Designing a minibinder for a PIG-L family deacetylase

The target is a PIG-L family deacetylase from Phenylobacterium.

Target sequence: MAIVYILAHFDDEYFATPLIARNAEMEIEQRFLYVADYADPVLATRRLAETRAYLARLGVRAEHIVHVGAGSGAWDGQVHRHLPRLHDLLAAELARIETVSRLFVTAWEGGHMDHDACAALAVRLSGGAPVEHFSLYNGPQLPGRLFRAGVPLTENGPPIRVRMSSREWLTFAAGVRYFPSQARTWLGLWPVMFANYLARGFGYQSLRPARVYERPHAGPLLYERMYSVTYAEVAAAIRTAWSPSSSNEIVRRDQKGSNLNV

Starting binder sequence: MTKEERAKEIYKEYEELEKEFDELAEKSSDKKEVKPKMFQKFADFLDKNNDDGENFPPLVALIVRFVKYLYEYSLS

This is the structural model for those sequences.
């Protein structure tokens, strides 16, 4: 019986440190599936090694960390353009796990198109297991490049909070050392995220399957402001990725009476 | 050693670390290159002085101080 994380990029797990550490203390088996690909295989190898070192620090074995998207061509910002192939690759890895008790995924929050695309994949592949998602970064009602980090989107419902011990806080704070290849990125995210987690704790939310067919929030999304990708593009990719219905027979048997092809 | 004595050691070590930050800043005017190095050194300092969570109050205070240092450095 395992908890499975479906994540976009190497280092996404750092946002969920309180959850991962807590589950490791409870001796819950945790498996990590990374969806996005990298154009530079040297970079991919380095970043995977950083993720493996950090997750090992949190008690996760290397064989439970899989770069599912390796060679898929789904580079940064392009996961939504490769959903059928990534679906099949993820399905194959999930089939190797005897029992999936719960899925955790990068939040459907309009922060990054790859995070949102992973949320759609997780919902599609859940097999009746509960799907939870955790915020990385988003920016509703903020201008330009301004963002929030570690703040669950209110449109995703009330968060379940994971309180952190002093040891967990310091493990989290120092854990950024494991990602030197991403040090520039974490210079911007780490102070904001640490302050929010210190003030409010870490939170995750239940992901209703229907949410991945709704705009994350009103107004421009953070990824629309930061990149040349629109919500319309991501939504269209999701709506067409699983059609037609014959390939979806197994997923439908696990669903609570809804028809996905409607 | 008391918690107060340990905290004084940690603050003293941070003062030495901040001198290293100053030296890094002197050697290069490229803040985009220097700031990630300062950050990695600070993260190593946090890990070294964690003592399984026992030093939470002084280390949180030093996180705040480091963030302030980075902000002021960015403006300089």
């Amino acid at each position: 019986m395992a908890i499975v994380y479906i994540l976009a990029h190497f280092d996404d797990e750092y946002f969920a440190t309180p959850l991962i550490a807590r589950n490791a203390e409870m001796e819950i088996e945790q498996r990590f599936l990374y969806v996005a690909d990298y154009a530079d295989p040297v970079l991919a190898t380095r970043r995977l090694a950083e993720t493996r070192a950090y997750l090992a620090r949190l008690g996760v074995r290397a064989e439970h960390i899989v770069h599912v998207g390796a060679g898929s061509g789904a580079w940064d910002g392009q996961v939504h353009r490769h959903l059928p192939r990534l679906h099949d690759l993820l399905a194959a890895e999930l089939a190797r796990i005897e029992t999936v008790s719960r899925l955790f995924v990068t939040a459907w929050e309009g922060g990054h198109m790859d995070h949102d695309a992973c949320a759609a994949l997780a919902v599609r592949l859940s097999g009746g297991a509960p799907v939870e998602h955790f915020s990385l970064y988003n920016g509703p009602q903020l201008p330009g490049r301004l963002f929030r980090a570690g703040v669950p989107l209110t449109e995703n419902g009330p968060p379940i909070r994971v309180r952190m011990s002093s040891r967990e806080w310091l493990t989290f704070a120092a854990g950024v050392r494991y990602f030197p290849s991403q040090a520039r990125t974490w210079l911007g995210l780490w102070p904001v995220m640490f302050a929010n987690y210190l003030a409010r704790g870490f939170g995750y939310q239940s992901l209703r399957p229907a949410r991945v067919y709704e705009r994350p929030h009103a107004g421009p999304l953070l990824y629309e402001r930061m990149y040349s990708v629109t919500y319309a593009e991501v939504a269209a990719a999701i709506r067409t990725a699983w059609s037609p219905s014959s390939s979806n027979e197994i997923v439908r048997r696990d669903q609570k009476g809804s028809n996905l092809n409607v | 050693m008391t918690k107060e004595e340990r905290a004084k050691e940690i603050y003293k070590e941070y003062e030495e670390l901040e001198k290293e930050f100053d030296e890094l800043a002197e050697k290069s005017s490229d803040k985009k290159e220097v700031k990630p190095k300062m950050f990695q050194k600070f993260a190593d300092f946090l890990d070294k002085n964690n003592d399984d969570g026992e030093n939470f109050p002084p280390l949180v205070a030093l996180i705040v101080r480091f963030v302030k240092y980075l902000y002021e450095y960015s403006l300089s």

All structures and binding effects here are computed, and only experiments could confirm them.

1. What happens with Phe39 to Met, in the binder's second helix? The modelled interface deteriorates sharply. Phe39 rests against the target's Val176, Trp186, Leu187 and Trp190, whereas the Met design cannot be placed reliably. A flexible chain probably fills this hydrophobic patch less well than a ring. The starting binder remains the template, the best design so far and the basis for the next.

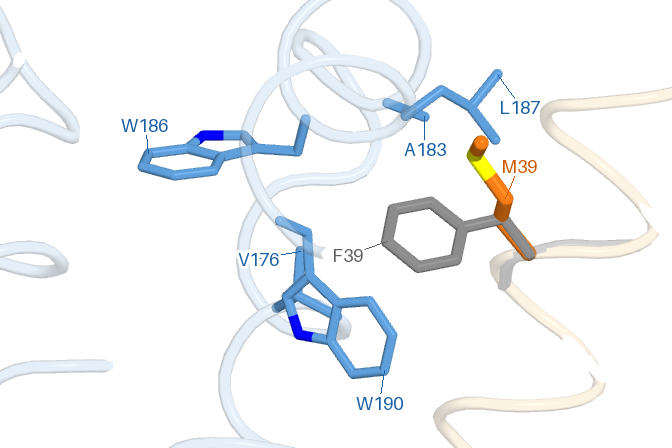
Phe39 (gray) to Met (orange), overlaid on the template's pose, with target Val176, Trp186, Leu187 and Trp190 in blue. The close-ups each come from a single predicted structure, whose polar contacts are dashed; only those that persist from model to model count as bonds in the text.

2. How does Leu46 to Thr, further along that helix, fare? It is expected to hurt badly. Leu46 covers the target's Ala173 and Ala174, and with Thr no dependable binding arrangement emerges. A hydroxyl may be poorly suited to this nonpolar surface. Leu stays.

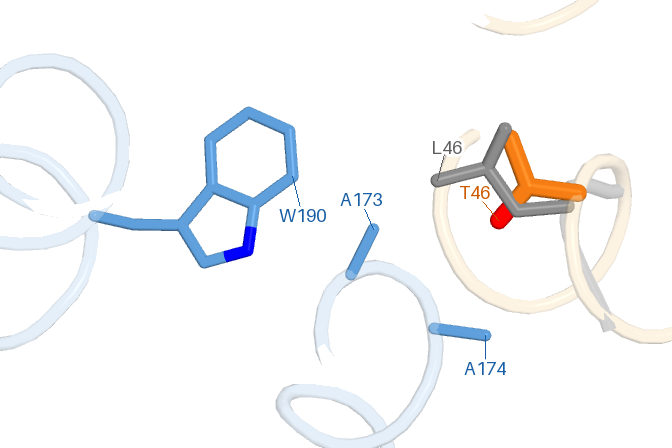
Leu46 to Thr, overlaid on the template's pose, near target Ala173 and Ala174.

3. What about Ala43 to Gly, between those positions? The modelled interface improves greatly. Ala43 lies against target Arg177, while Gly only grazes it and Ala174. Losing the methyl group may let the helix settle differently: binder Pro36, Gln40 and Phe42 gain contacts with target Pro180, Arg177 and Trp190, respectively. In exchange, binder Lys32 loses a backbone hydrogen bond to target Arg184, and Pro36 and Phe39 leave target Leu187 and Trp186. This design becomes the template.

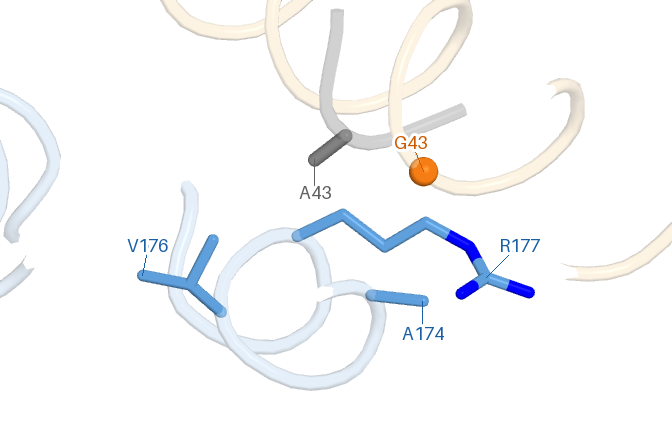
Ala43 to Gly beside target Ala174, Val176 and Arg177.

4. What comes of Lys35 to Leu and Asp47 to Glu in the second helix, with Ser74 to Asp in the third? Together they are expected to help. Lys35 and Ser74 hardly reach target Leu187, but both replacements sit against it. Leu35 also meets target Ala183, and Asp74 forms a salt bridge with target Arg184. Glu47 keeps Asp's bridge to target Arg57 but not the one to Arg177. Binder Tyr71 gains a hydrogen bond to the backbone of target Leu187. Better coverage around that leucine may explain the gain, though no single change can be credited. All three enter the template.

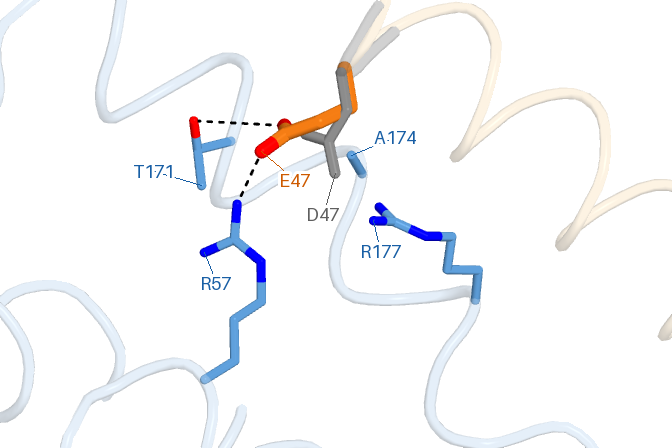
Asp47 to Glu with target Arg57 and Arg177.

5. What if the second helix takes Pro36 to Val, Phe39 to Leu and Gly43 to Ala? The modelled interface deteriorates severely. In the template, Pro36 meets target Pro180 and Ala183, Phe39 occupies the hydrophobic patch, and Gly43 skims the surface. The new design has no trustworthy placement. Undoing the favorable glycine plausibly contributes, but the effects cannot be separated, and none of the changes is kept.

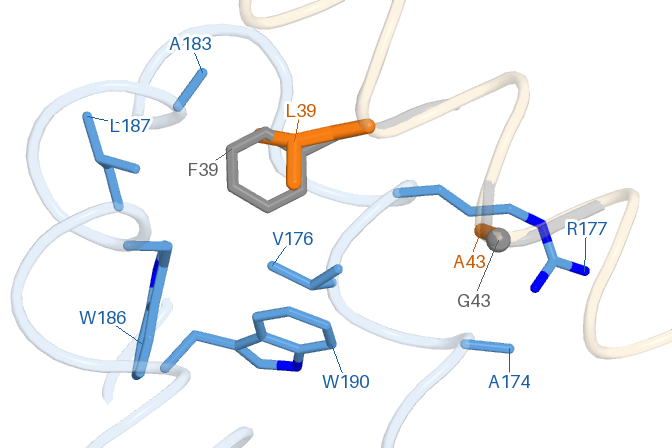
Phe39 to Leu and Gly43 to Ala, overlaid on the template's pose, near target Val176, Arg177, Leu187 and Trp190.

6. How do Phe39 to Ile, Asp44 to Ala and, in the loop after the second helix, Gly53 to Ala work out? They are expected to hurt. Ile39 retains much of Phe's packing but misses target Leu187, and Ala44 gives up a salt bridge to target Arg177. Position 53 stays peripheral, although neighboring Asp52 loses its bridge to target Arg167. These losses seem to outweigh gains such as a bridge from Glu47 to target Arg177. The template stands.

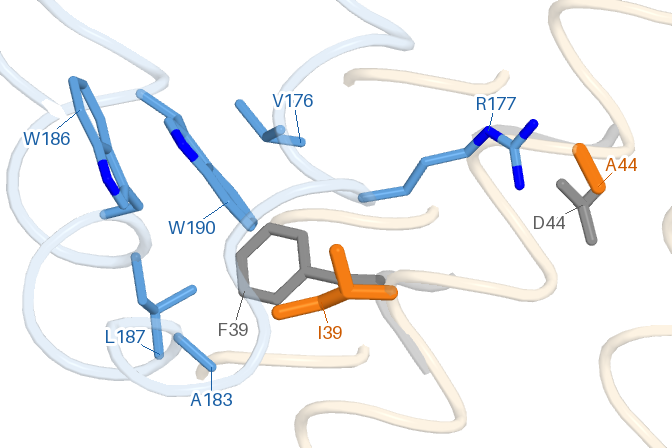
Phe39 to Ile and Asp44 to Ala with target Val176, Arg177, Leu187 and Trp190.

7. What follows from Pro36 to Met and Asn50 to Thr in the second helix, plus Phe66 to Glu in the third? The modelled interface deteriorates markedly. Asn50 hydrogen-bonds to target Thr171 and the backbone of Arg167, while Thr keeps only the contact with target Leu170. Glu66 scarcely reaches target Trp190, on which Phe66 rests, and Met36 trades target Ala183 for Ser181. Lost hydrogen bonds and lost aromatic packing could both matter. The changes are dropped.

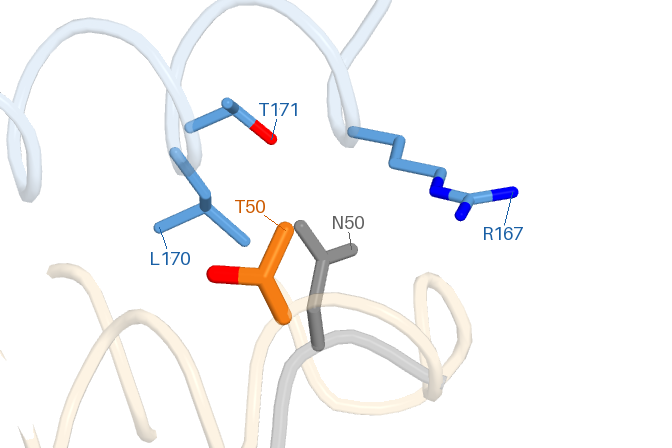
Asn50 to Thr beside target Arg167, Leu170 and Thr171.

8. What does Phe56 to Tyr do in the third helix? Predicted binding is about the same. Both rings lie against target Ser166 and Leu170, although Tyr loses the contact with Leu198. The shared packing appears sufficient, and the template keeps Phe.

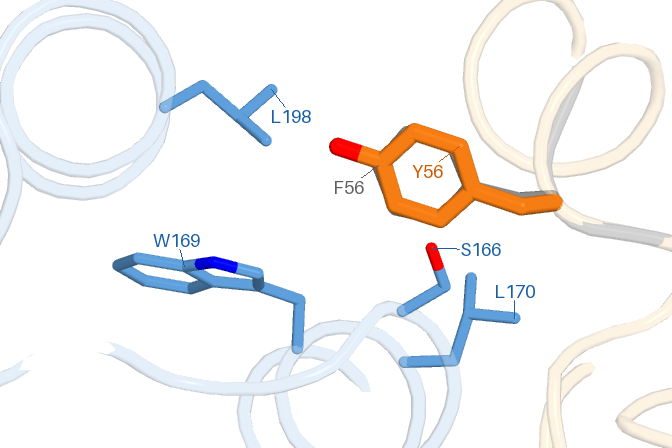
Phe56 to Tyr among target Ser166, Trp169, Leu170 and Leu198.

9. Where do Leu35 to Phe, Leu46 to Ile and Glu47 to Phe lead? This combination is expected to hurt. Phe35 exchanges target Ala183 for Arg184, and Ile46 exchanges target Ala173 for Leu170. Phe47 lies against target Arg57 and Arg177 but cannot form Glu's salt bridge. The binder also gains contacts with target Trp169, so added packing does not guarantee a better prediction. The cause is unresolved, and the template is unchanged.

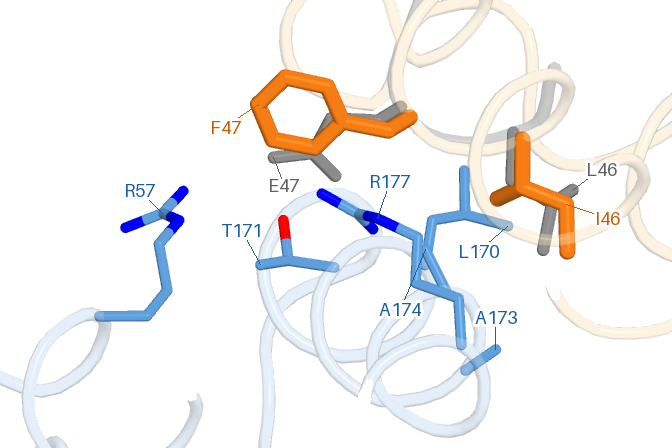
Glu47 to Phe and Leu46 to Ile with target Arg57, Leu170, Ala174 and Arg177.

10. What is the effect of Leu35 to Gln and Phe39 to Tyr, with Leu59 to Phe in the third helix? The modelled interface deteriorates steeply. Gln35 only brushes target Ala183 and Leu187, which Leu covers. Tyr39 hydrogen-bonds to their backbones but loses Phe's packing against target Leu187 and Trp190. Phe59, like Leu, meets target Leu170. Polar groups may be a poor trade on the hydrophobic patch, though no change is tested alone. All are discarded.

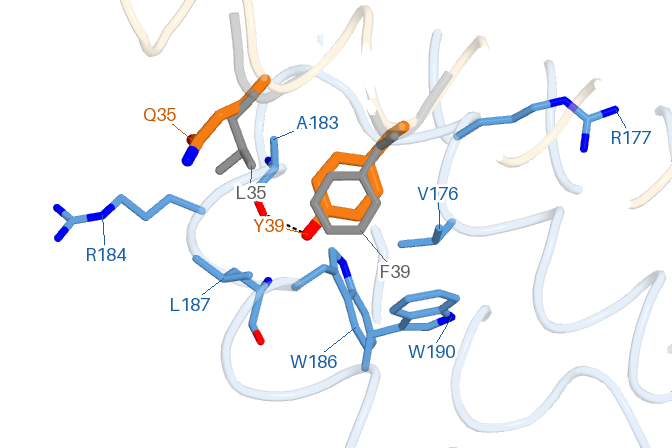
Phe39 to Tyr and Leu35 to Gln near target Ala183, Leu187 and Trp190.

11. And Glu47 to His by itself? The modelled interface holds about level. The salt bridge to target Arg57 gives way to packing against Arg177, and binder Gln40 gains contacts with target Arg177 and Pro180. The bridge therefore looks replaceable, but Glu remains in the template.

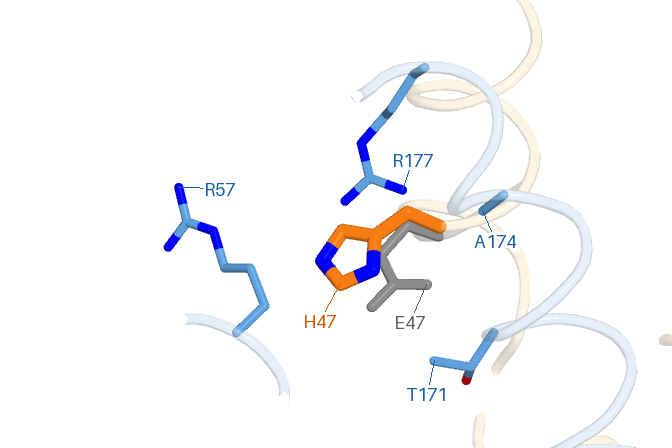
Glu47 to His with target Arg57 and Arg177.

12. How does Gln40 to Ala, in the second helix, compare? It is expected to make little difference. Either side chain makes only glancing contact with target Arg177, so shortening Gln presumably sacrifices little. The change is not adopted.

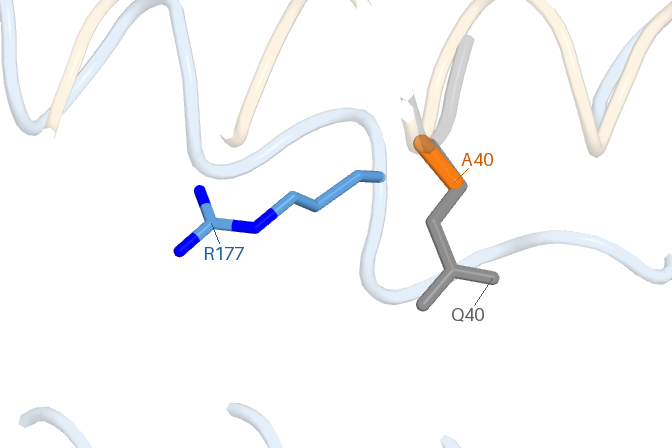
Gln40 to Ala beside target Arg177.

13. What happens when Leu46 to Ile joins the loop changes Asp52 to Leu and Gly53 to Leu? The set is expected to hurt greatly. Leu46 covers the target's Ala173 and Ala174, and Asp52 pairs with target Arg167, but the new design's position is too uncertain to assign contacts. Removing both a charge and a flexible glycine may disrupt the loop, and Ile could contribute too. The template is retained.

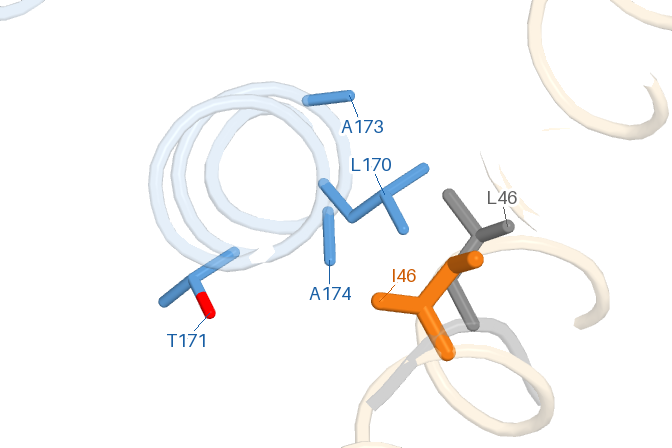
Leu46 to Ile near target Leu170, Ala173 and Ala174.

14. What does Asn50 to Leu do alone? The modelled interface deteriorates. Leu still lies against target Arg167 and Leu170, but its side chain cannot make Asn's hydrogen bonds. The salt bridge to target Arg167 also passes from binder Asp52 to Asp51. Since Thr misses those hydrogen bonds too, the site seems to favor the reach and polarity of Asn, which stays.

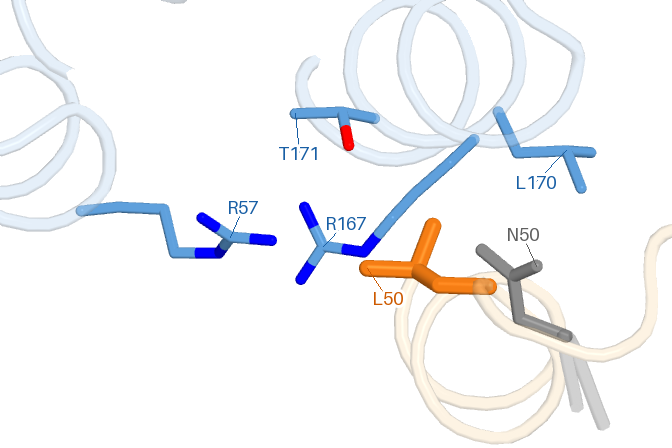
Asn50 to Leu with target Arg167, Leu170 and Thr171.

15. How about Leu46 to Val? Expected binding hardly moves. Val keeps the contact with target Ala174 and meets Leu170 in place of Ala173. Val and Thr have similar shapes, which suggests that polarity, more than size, is the problem in design 2. The template keeps Leu.

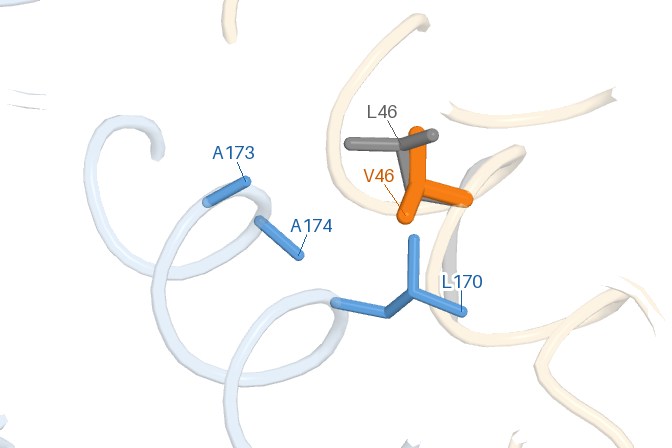
Leu46 to Val beside target Leu170, Ala173 and Ala174.

16. What results from Asp52 to Ser in the loop, with Phe56 to Leu and Val67 to Ile in the third helix? These changes are expected to hurt. Ser52 loses the salt bridge to target Arg167, Leu56 swaps target Leu198 for Trp169, and Ile67 preserves Val's contacts with target Trp190 and Pro191. The missing bridge is a plausible cause, though it is not isolated. None is carried forward.

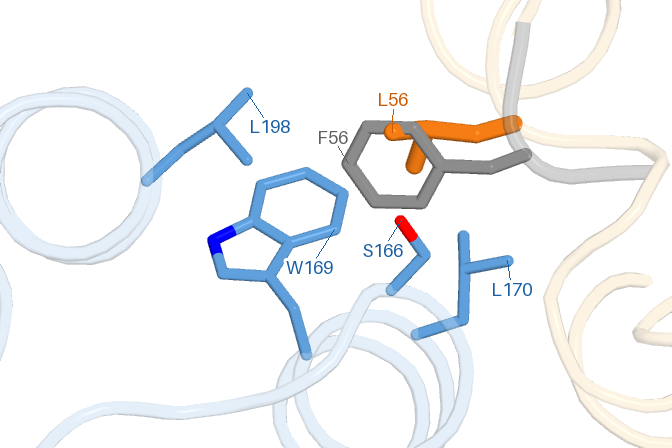
Phe56 to Leu among target Ser166, Trp169, Leu170 and Leu198.

The best design overall is design 4, which carries Lys35 to Leu, Ala43 to Gly, Asp47 to Glu and Ser74 to Asp. Its interface is modelled with confidence and is predicted to be far better than the starting one.

Final binder sequence: MTKEERAKEIYKEYEELEKEFDELAEKSSDKKEVLPKMFQKFGDFLEKNNDDGENFPPLVALIVRFVKYLYEYDLS

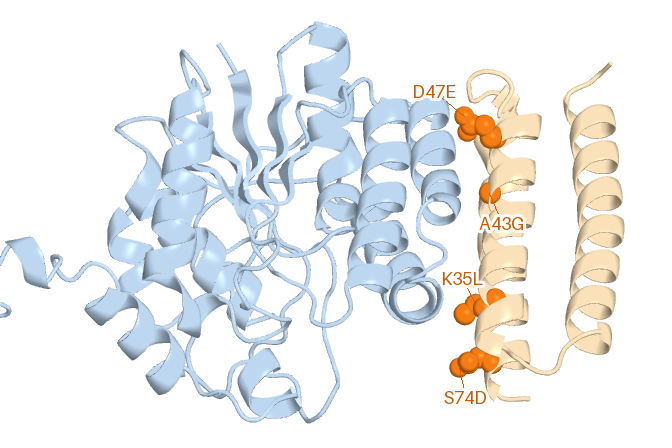
The final complex, with the target pale blue, the binder pale orange and side chains that differ from the start as orange spheres.

Against this target, the predictions favor a hydrophobic core edged with polar partners. The clearest preferences in the binder are Phe39 against target Val176, Ala183, Leu187 and Trp190; Gly43 facing target Ala174 and Arg177; nonpolar Leu or Val at 46; and Asn50 for hydrogen bonds to target Arg167 and Thr171. Binder Phe42, Ile63, Phe66 and Val67 surround target Trp190, while Leu59 and either Phe or Tyr at 56 cover target Leu170.

Evidence from combined changes also supports binder Leu35 near target Leu187, and Asp at 44, 52 and 74 opposite target Arg177, Arg167 and Arg184, respectively. Binder positions 40 and 47 allow some latitude. The predictions argue against Met at 39, Ala at 43, Thr at 46 and Leu at 50, and less directly against other replacements of Phe39 or stripping the acidic side chains from 44 and 52.